# A nanobody against a proteasome assembly chaperone 4 family protein

## The starting interface

The starting design is a 113-residue nanobody set against a strand and a helix of a proteasome assembly chaperone 4 family protein from Phascolarctobacterium. Every structure and binding effect described here is inferred by computation rather than observed.

Target sequence, possibly one domain of the protein: MKSFVLASGELPYMISAYIILCGDDMIIVISGGEKEHVGAVALGSPRPSLENSKNISSNASLLCLLGHKDDILAREAALRLSRKYNKNVVVTVGIHIDRATGDDLKEVEKNFHVILNMIEDMMVAI

Starting nanobody: QVQLQESGGGLVQPGGSLRLSCAASGTIFSKSTLGWYRQAPGKERELVASIDKDGNPVYAESVEGRFTISRDNVKNTLYLQMNSLKPEDTAMYYCRDLKDDSWGQGTQVTVSS

This is the structural model for those sequences.
Amino acid sequence: MKSFVLASGELPYMISAYIILCGDDMIIVISGGEKEHVGAVALGSPRPSLENSKNISSNASLLCLLGHKDDILAREAALRLSRKYNKNVVVTVGIHIDRATGDDLKEVEKNFHVILNMIEDMMVAI
Amino acid sequence: QVQLQESGGGLVQPGGSLRLSCAASGTIFSKSTLGWYRQAPGKERELVASIDKDGNPVYAESVEGRFTISRDNVKNTLYLQMNSLKPEDTAMYYCRDLKDDSWGQGTQVTVSS
Repeated sequence: MKSFVLASGELPYMISAYIILCGDDMIIVISGGEKEHVGAVALGSPRPSLENSKNISSNASLLCLLGHKDDILAREAALRLSRKYNKNVVVTVGIHIDRATGDDLKEVEKNFHVILNMIEDMMVAI
Repeated sequence: QVQLQESGGGLVQPGGSLRLSCAASGTIFSKSTLGWYRQAPGKERELVASIDKDGNPVYAESVEGRFTISRDNVKNTLYLQMNSLKPEDTAMYYCRDLKDDSWGQGTQVTVSS
């Protein structure tokens, strides 16, 4: 299996991704903050669009371990990438900043979206 | 048509360093995603590292922490700094402009005692 690493932003807001290409499927670990952990897991599965069966849409299955933003971000990544590549995509997200403020969360979300863009750029390069 | 020319390969001992360069002409270099690829004997060509127009790099896990990709948009040159070289890094190294899907001719890197 081929694997890749990338990161966006600076500490304490840095978001890192570790990507494994598992046959036609993708497994992605996204982390940020002081300790690596898993806050949520999402499986994105592609399907034909209800509006036009020639277009690709997706569904997500979600397991939430902590009751905060990790689940929203994991679902977003799984849906976006599974739809774009017509692949099953597993995403784990674990981002923790002690006593995070609203501004801290905005910076994390910015870096998270940059990570998604970088994953898409990686897919063009491989 | 983009023309790409790699240089800087050679023979080096394990633990050594090399810096590869790729000079580009005939492209809008500053708007392209650029990449280094390698092909070892009997293996498929694989992505080593890429860098987008904004300077964001992606690395194969096998080289992360040892290799650094960079670009100089003034000189239209792509670089790969390779540190802590291992025998498994032995391969022909190619640069690629992904916008034009253009490849260089390659430069050989051999890591041997």

Residues are numbered sequentially along each chain, without an antibody numbering scheme.

The binder's Tyr59 and Glu61 form backbone hydrogen bonds with Val5 and Ser3 in the target's strand. Nearby, the binder's Leu47, Val58 and Ala60 gather around the target's Phe4, with Val58 also reaching Leu6 and Met122.

Along the target's helix, Met118 meets the binder's Asn56, and Asp121 lies near the binder's Asp52. At the end of that helix, the backbone of Ala125 accepts hydrogen bonds from the binder's Tyr37 and Arg96.

## CDR2 and CDR3 along the helix

The N56Q mutant is expected to be a much weaker binder than the starting design. The binder's Asn56, in CDR2, rests against the target's Met118. Glutamine keeps the amide and adds one carbon, yet the complex can no longer be modelled reliably, which leaves no contacts to explain the result.

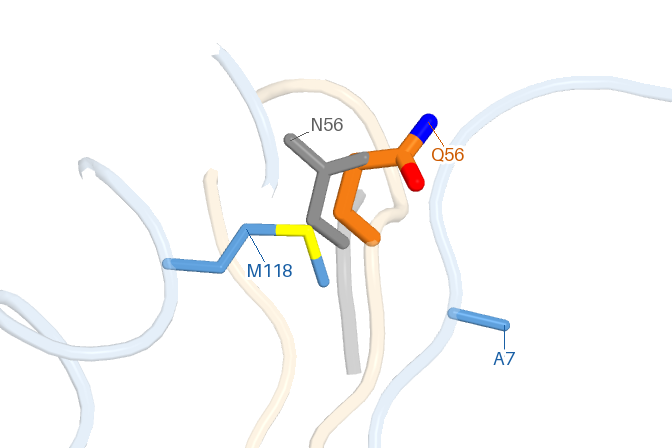
N56Q near the target's Ala7 and Met118, with the old side chain gray, the new one orange and target residues blue. Throughout, dashed lines are the polar contacts of just the one model drawn; the discussion ignores those that don't recur across predictions.

Pairing D54Y in CDR2 with L98A in CDR3 gives what is expected to be a stronger binder, and this becomes the running best. Neither aspartate nor tyrosine at binder position 54 holds a steady contact. Leu98 lies against the target's Val124 and Ala125, whereas alanine only grazes Val124, and the binder's Asp52 settles against the target's Asp121. Trimming the leucine may let the helix sit differently, or removing a negative charge may help near Asp121, but neither mutation is tested alone.

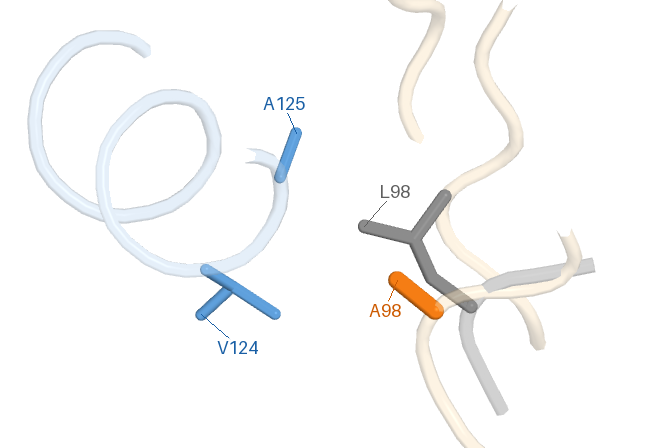
L98A beside the target's Val124 and Ala125.

## CDR1, CDR2 and the target's strand

With T33R in CDR1 and Y59I in CDR2, a much weaker binder is expected. The binder's Thr33 only brushes the target's Asp121 and Ala125, while arginine forms a salt bridge with Asp121. Ile59 keeps the backbone bond to the target's Val5. However, the binder's Asp52 loses its close fit with Asp121, and its Glu61 loses hydrogen bonds to Ser3 and Tyr18. The salt bridge may come at the price of a shifted interface, though either mutation could be responsible.

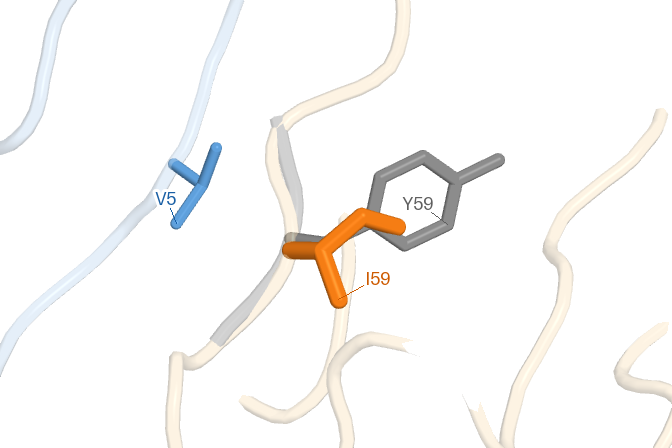
Y59I beside the target's Val5.

P57I, in CDR2, is expected to make a far weaker binder. The binder's Pro57 has only glancing contact with the target's Leu6 and Met118, yet with isoleucine no dependable complex emerges. Proline restricts the backbone, so its value may lie in shaping the segment that approaches the strand.

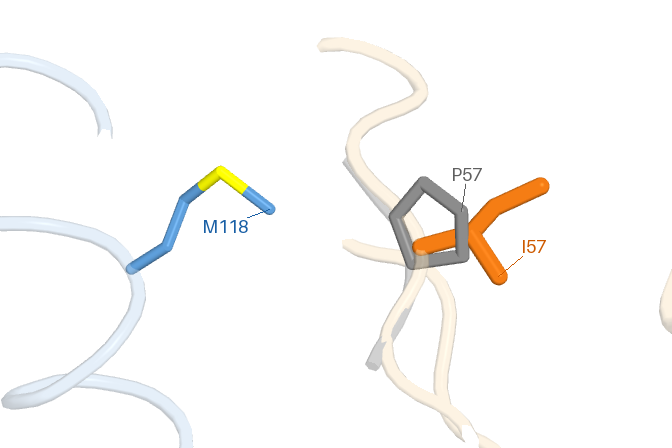
P57I near the target's Met118.

At the same position, P57F is also expected to be a much weaker binder. Phenylalanine contacts the target's Ala7 and forms a backbone hydrogen bond with it, which proline, lacking an amide hydrogen, cannot donate. The binder's Asn56 also reaches the target's Ser8. Meanwhile its Leu47 leaves Ala125 and its Asp52 leaves Asp121, suggesting that extra strand contact draws the binder off the helix.

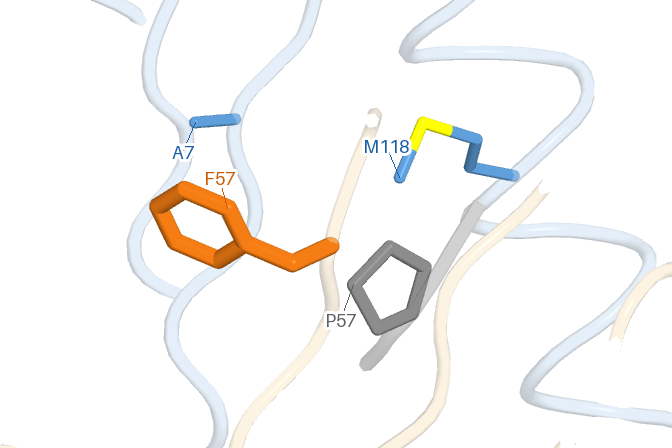
P57F with the target's Ala7 and Met118.

The combination of T33S and Y59E is expected to be a far weaker binder than the running best. Serine removes a methyl group near the target's Asp121, and glutamate replaces an aromatic ring with a negative charge beside its Val5. No trustworthy binding arrangement is found, and the two effects cannot be separated.

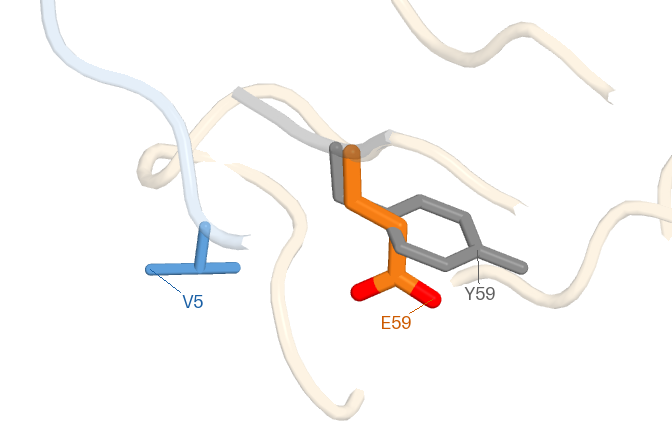
Y59E beside the target's Val5.

## Around Met118 and Asp121

N56Q, now added to the design carrying D54Y and L98A, is expected to give a stronger binder and becomes the running best. Like asparagine, Gln56 lies against the target's Met118. The binder's Thr33 now contacts and hydrogen-bonds to the target's Asp121, while its Tyr37 loses side-chain contact with Ala125. A small repositioning along the helix may account for the gain. The same mutation fares very poorly in the starting design, so its effect appears to depend on the surrounding sequence.

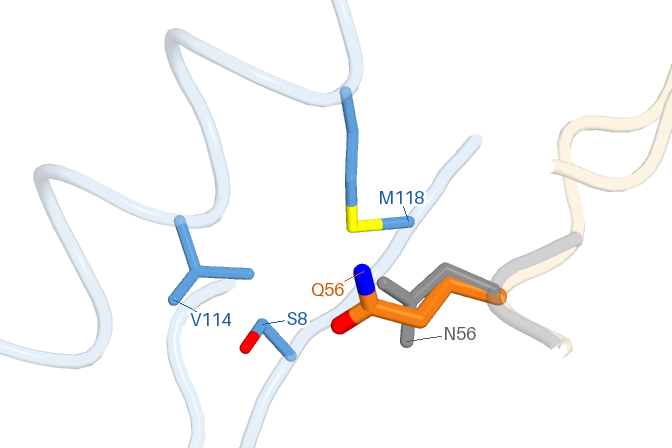
N56Q with the target's Ser8, Val114 and Met118.

A much weaker binder is expected from V58I in CDR2. The binder's Val58 sits among the target's Phe4, Leu6 and Met122, where strand meets helix. Isoleucine keeps these neighbors and adds Met118, but the binder's Thr33 comes away from Asp121. This hydrophobic site may already be full, so that an extra carbon pushes the partners out of position.

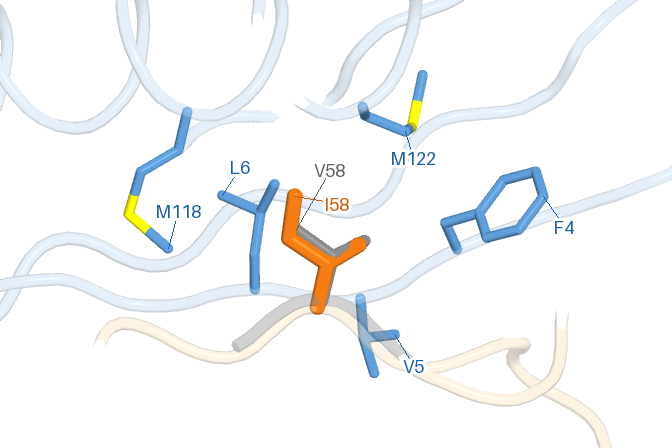
V58I among the target's Phe4, Val5, Leu6, Met118 and Met122.

Together, I51L and Y59W in CDR2 are expected to make a far weaker binder. The binder's Ile51 just reaches the target's Asp121, while leucine has no lasting contact. Trp59 retains the backbone bond to the target's Val5 and adds side-chain contact with it. The binder's Tyr37 and Leu47 gain contact with Ala125 and Ile126, respectively, but its Thr33 loses Asp121. The added hydrophobic contact evidently does not compensate for what the pair disturbs.

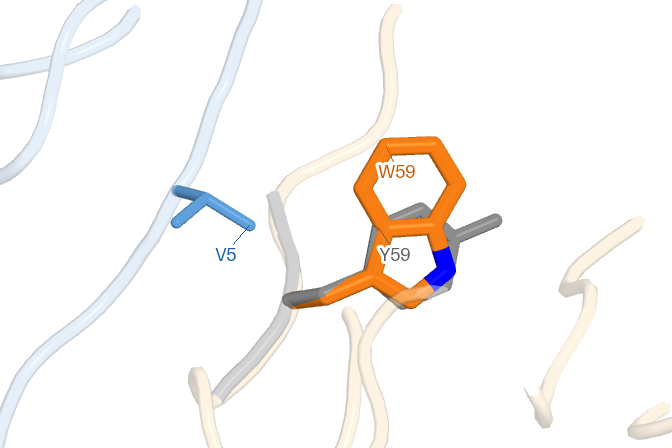
Y59W beside the target's Val5.

On its own, T33S is expected to be a much weaker binder. The binder's Thr33 touches and hydrogen-bonds to the target's Asp121, whereas serine makes no stable contact despite keeping the hydroxyl. The binder's Asp52 also loosens from Asp121, and its Glu61 loses the bond to Tyr18. Threonine's branching methyl may help orient the side chain and seat this face against the helix.

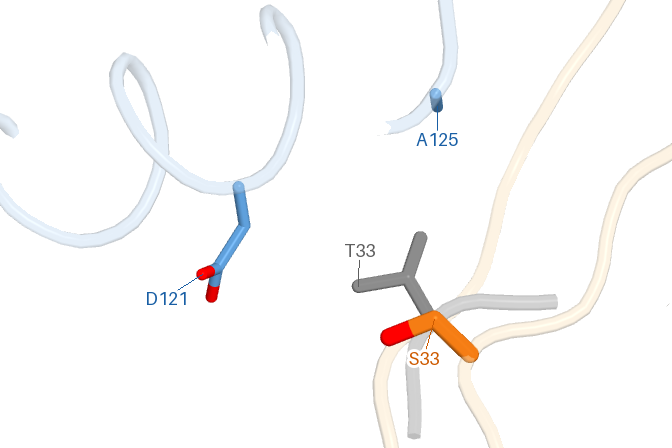
T33S near the target's Asp121 and Ala125.

## The hydrophobic patch and the helix end

When V58M is combined with A98Y, a far weaker binder is expected. Methionine puts a longer chain into the target's Phe4, Leu6 and Met122 patch, while tyrosine adds a ring where alanine skims Val124 and Ala125. The mutant has no reliable modelled placement. Crowding at either site is plausible but unconfirmed.

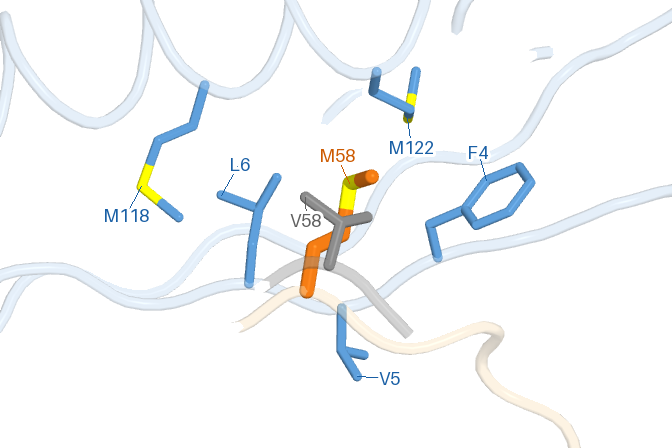
V58M with the target's Phe4, Val5, Leu6, Met118 and Met122.

R96Y, in CDR3, is expected to yield a much weaker binder. The binder's Arg96 hydrogen-bonds to the backbone of the target's Ala125, and with tyrosine no convincing complex is obtained. The end of a helix exposes carbonyl groups and tends to welcome positive charge, so a flexible cation may suit this spot better than a rigid, neutral ring.

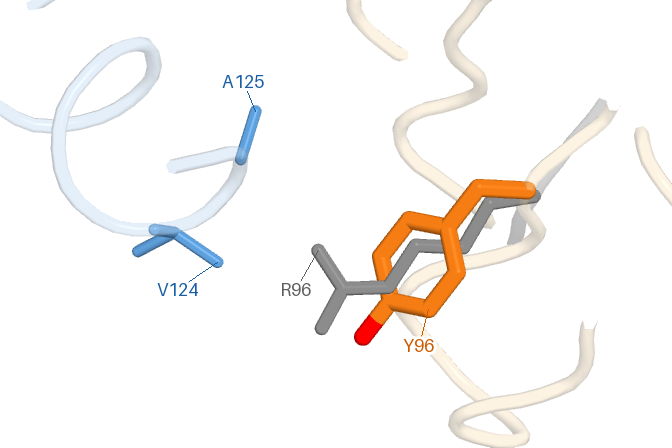
R96Y near the target's Val124 and Ala125.

## Charged groups along the helix

The mutant with D52E and Y59F is expected to be a far weaker binder. Glutamate at binder position 52 still presses a negative charge against the target's Asp121. Phe59 lacks tyrosine's hydroxyl but keeps the backbone bond to the target's Val5. The binder's Tyr37 regains contact with Ala125, while its Thr33 loses Asp121. A longer acid may be harder to accommodate beside a like charge, though Y59F could also contribute.

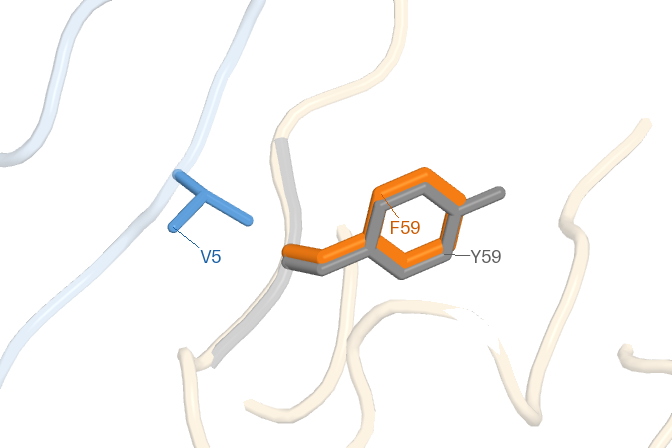
Y59F beside the target's Val5.

R96K is expected to bind about as well as the running best, and is not carried forward. Lysine gives up arginine's bond to the target's Ala125 and has no steady partner. The binder's Thr33 and Asp52 also lose their hold on Asp121. In exchange, its Tyr37 and Ala98 contact Ala125, and its Lys99 reaches Val124. The arginine bond therefore seems dispensable, perhaps because the charge remains and neighbors compensate.

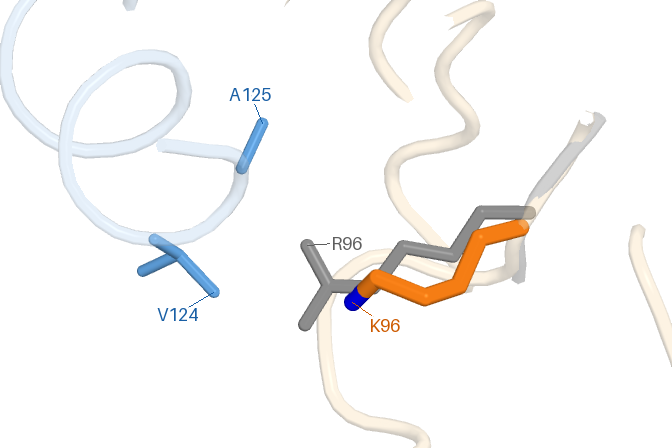
R96K near the target's Val124 and Ala125.

With D52N, a stronger binder is expected, and this mutant becomes the running best. The binder's Asp52 places a negative charge against the target's Asp121. Asparagine is almost the same size but neutral, and its amide donates a hydrogen bond to that carboxylate. Turning repulsion into attraction is the likely benefit. The binder's Thr33 loses its contacts with Asp121, so these are not essential when Asn52 supplies a partner.

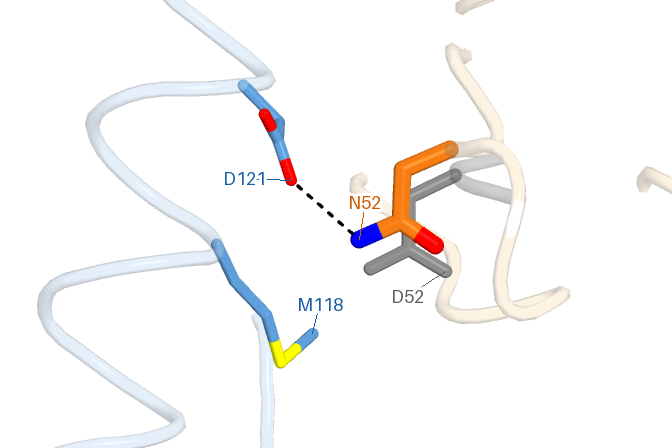
D52N with the target's Met118 and Asp121.

## The strand edge and the helix end

Combining Y59K with R96W is expected to produce a weaker binder. Lys59 preserves the backbone bond to the target's Val5, which the binder's Glu61 now also touches. Trp96 lies against the target's Val124 and Ala125 in place of arginine's hydrogen bond, and the binder's Ala98 loses Val124. The result fits a preference for a flexible cation at position 96, but Y59K may share the responsibility.

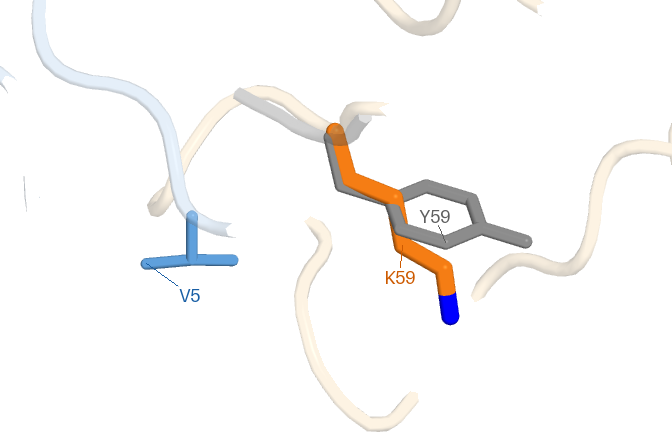
Y59K beside the target's Val5.

The P57S mutant is expected to be a weaker binder than the running best. Like proline, serine only skims the target's Leu6 and Met118, and it also brushes Val5. The binder's Glu61 loses its hydrogen bond to the target's Tyr18. Large hydrophobic and small polar replacements both fall short, which points toward a role for proline's backbone constraint.

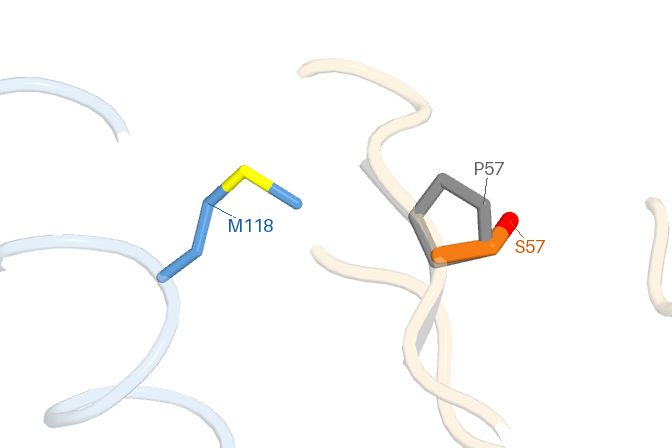
P57S near the target's Met118.

## The resulting complex

The overall best design carries D52N, D54Y, N56Q and L98A. It is expected to be a much stronger binder than the starting design, and its interface is modelled with confidence.

Final nanobody: QVQLQESGGGLVQPGGSLRLSCAASGTIFSKSTLGWYRQAPGKERELVASINKYGQPVYAESVEGRFTISRDNVKNTLYLQMNSLKPEDTAMYYCRDAKDDSWGQGTQVTVSS

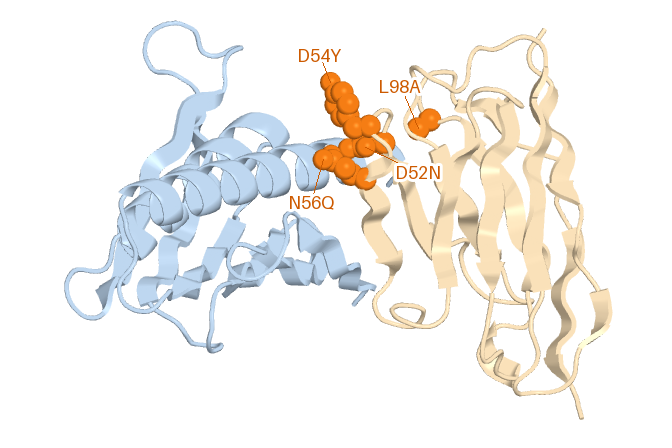
The whole final complex, with the target pale blue, the binder pale orange and side chains that differ from the start shown as orange spheres.

## What this target wants from a binder

At the target's strand, the predictions favor backbone pairing from binder positions 59 and 61, with the binder's Glu61 also hydrogen-bonding to Ser3 and Tyr18. Tyr59 is the safest choice, although its replacements are tested only in pairs. The target's Phe4, Leu6 and Met122 suit a compact valine at binder position 58, supported by Leu47 and Ala60 around Phe4, with proline kept at 57.

Along the helix, the predictions favor a neutral hydrogen-bond donor, the binder's Asn52, facing the target's Asp121, with threonine retained at 33. The binder's Gln56 against Met118 is favored in the presence of Tyr54 and Ala98, which are supported only as a pair. At the helix end, the binder's Tyr37 bonds to the backbone of Ala125, and position 96 takes arginine or lysine.

The predictions disfavor an acid at binder position 52, extra bulk at 58, an aromatic ring at 96 and replacement of Pro57. A new contact seems to offer little if it unsettles the fit to strand and helix together.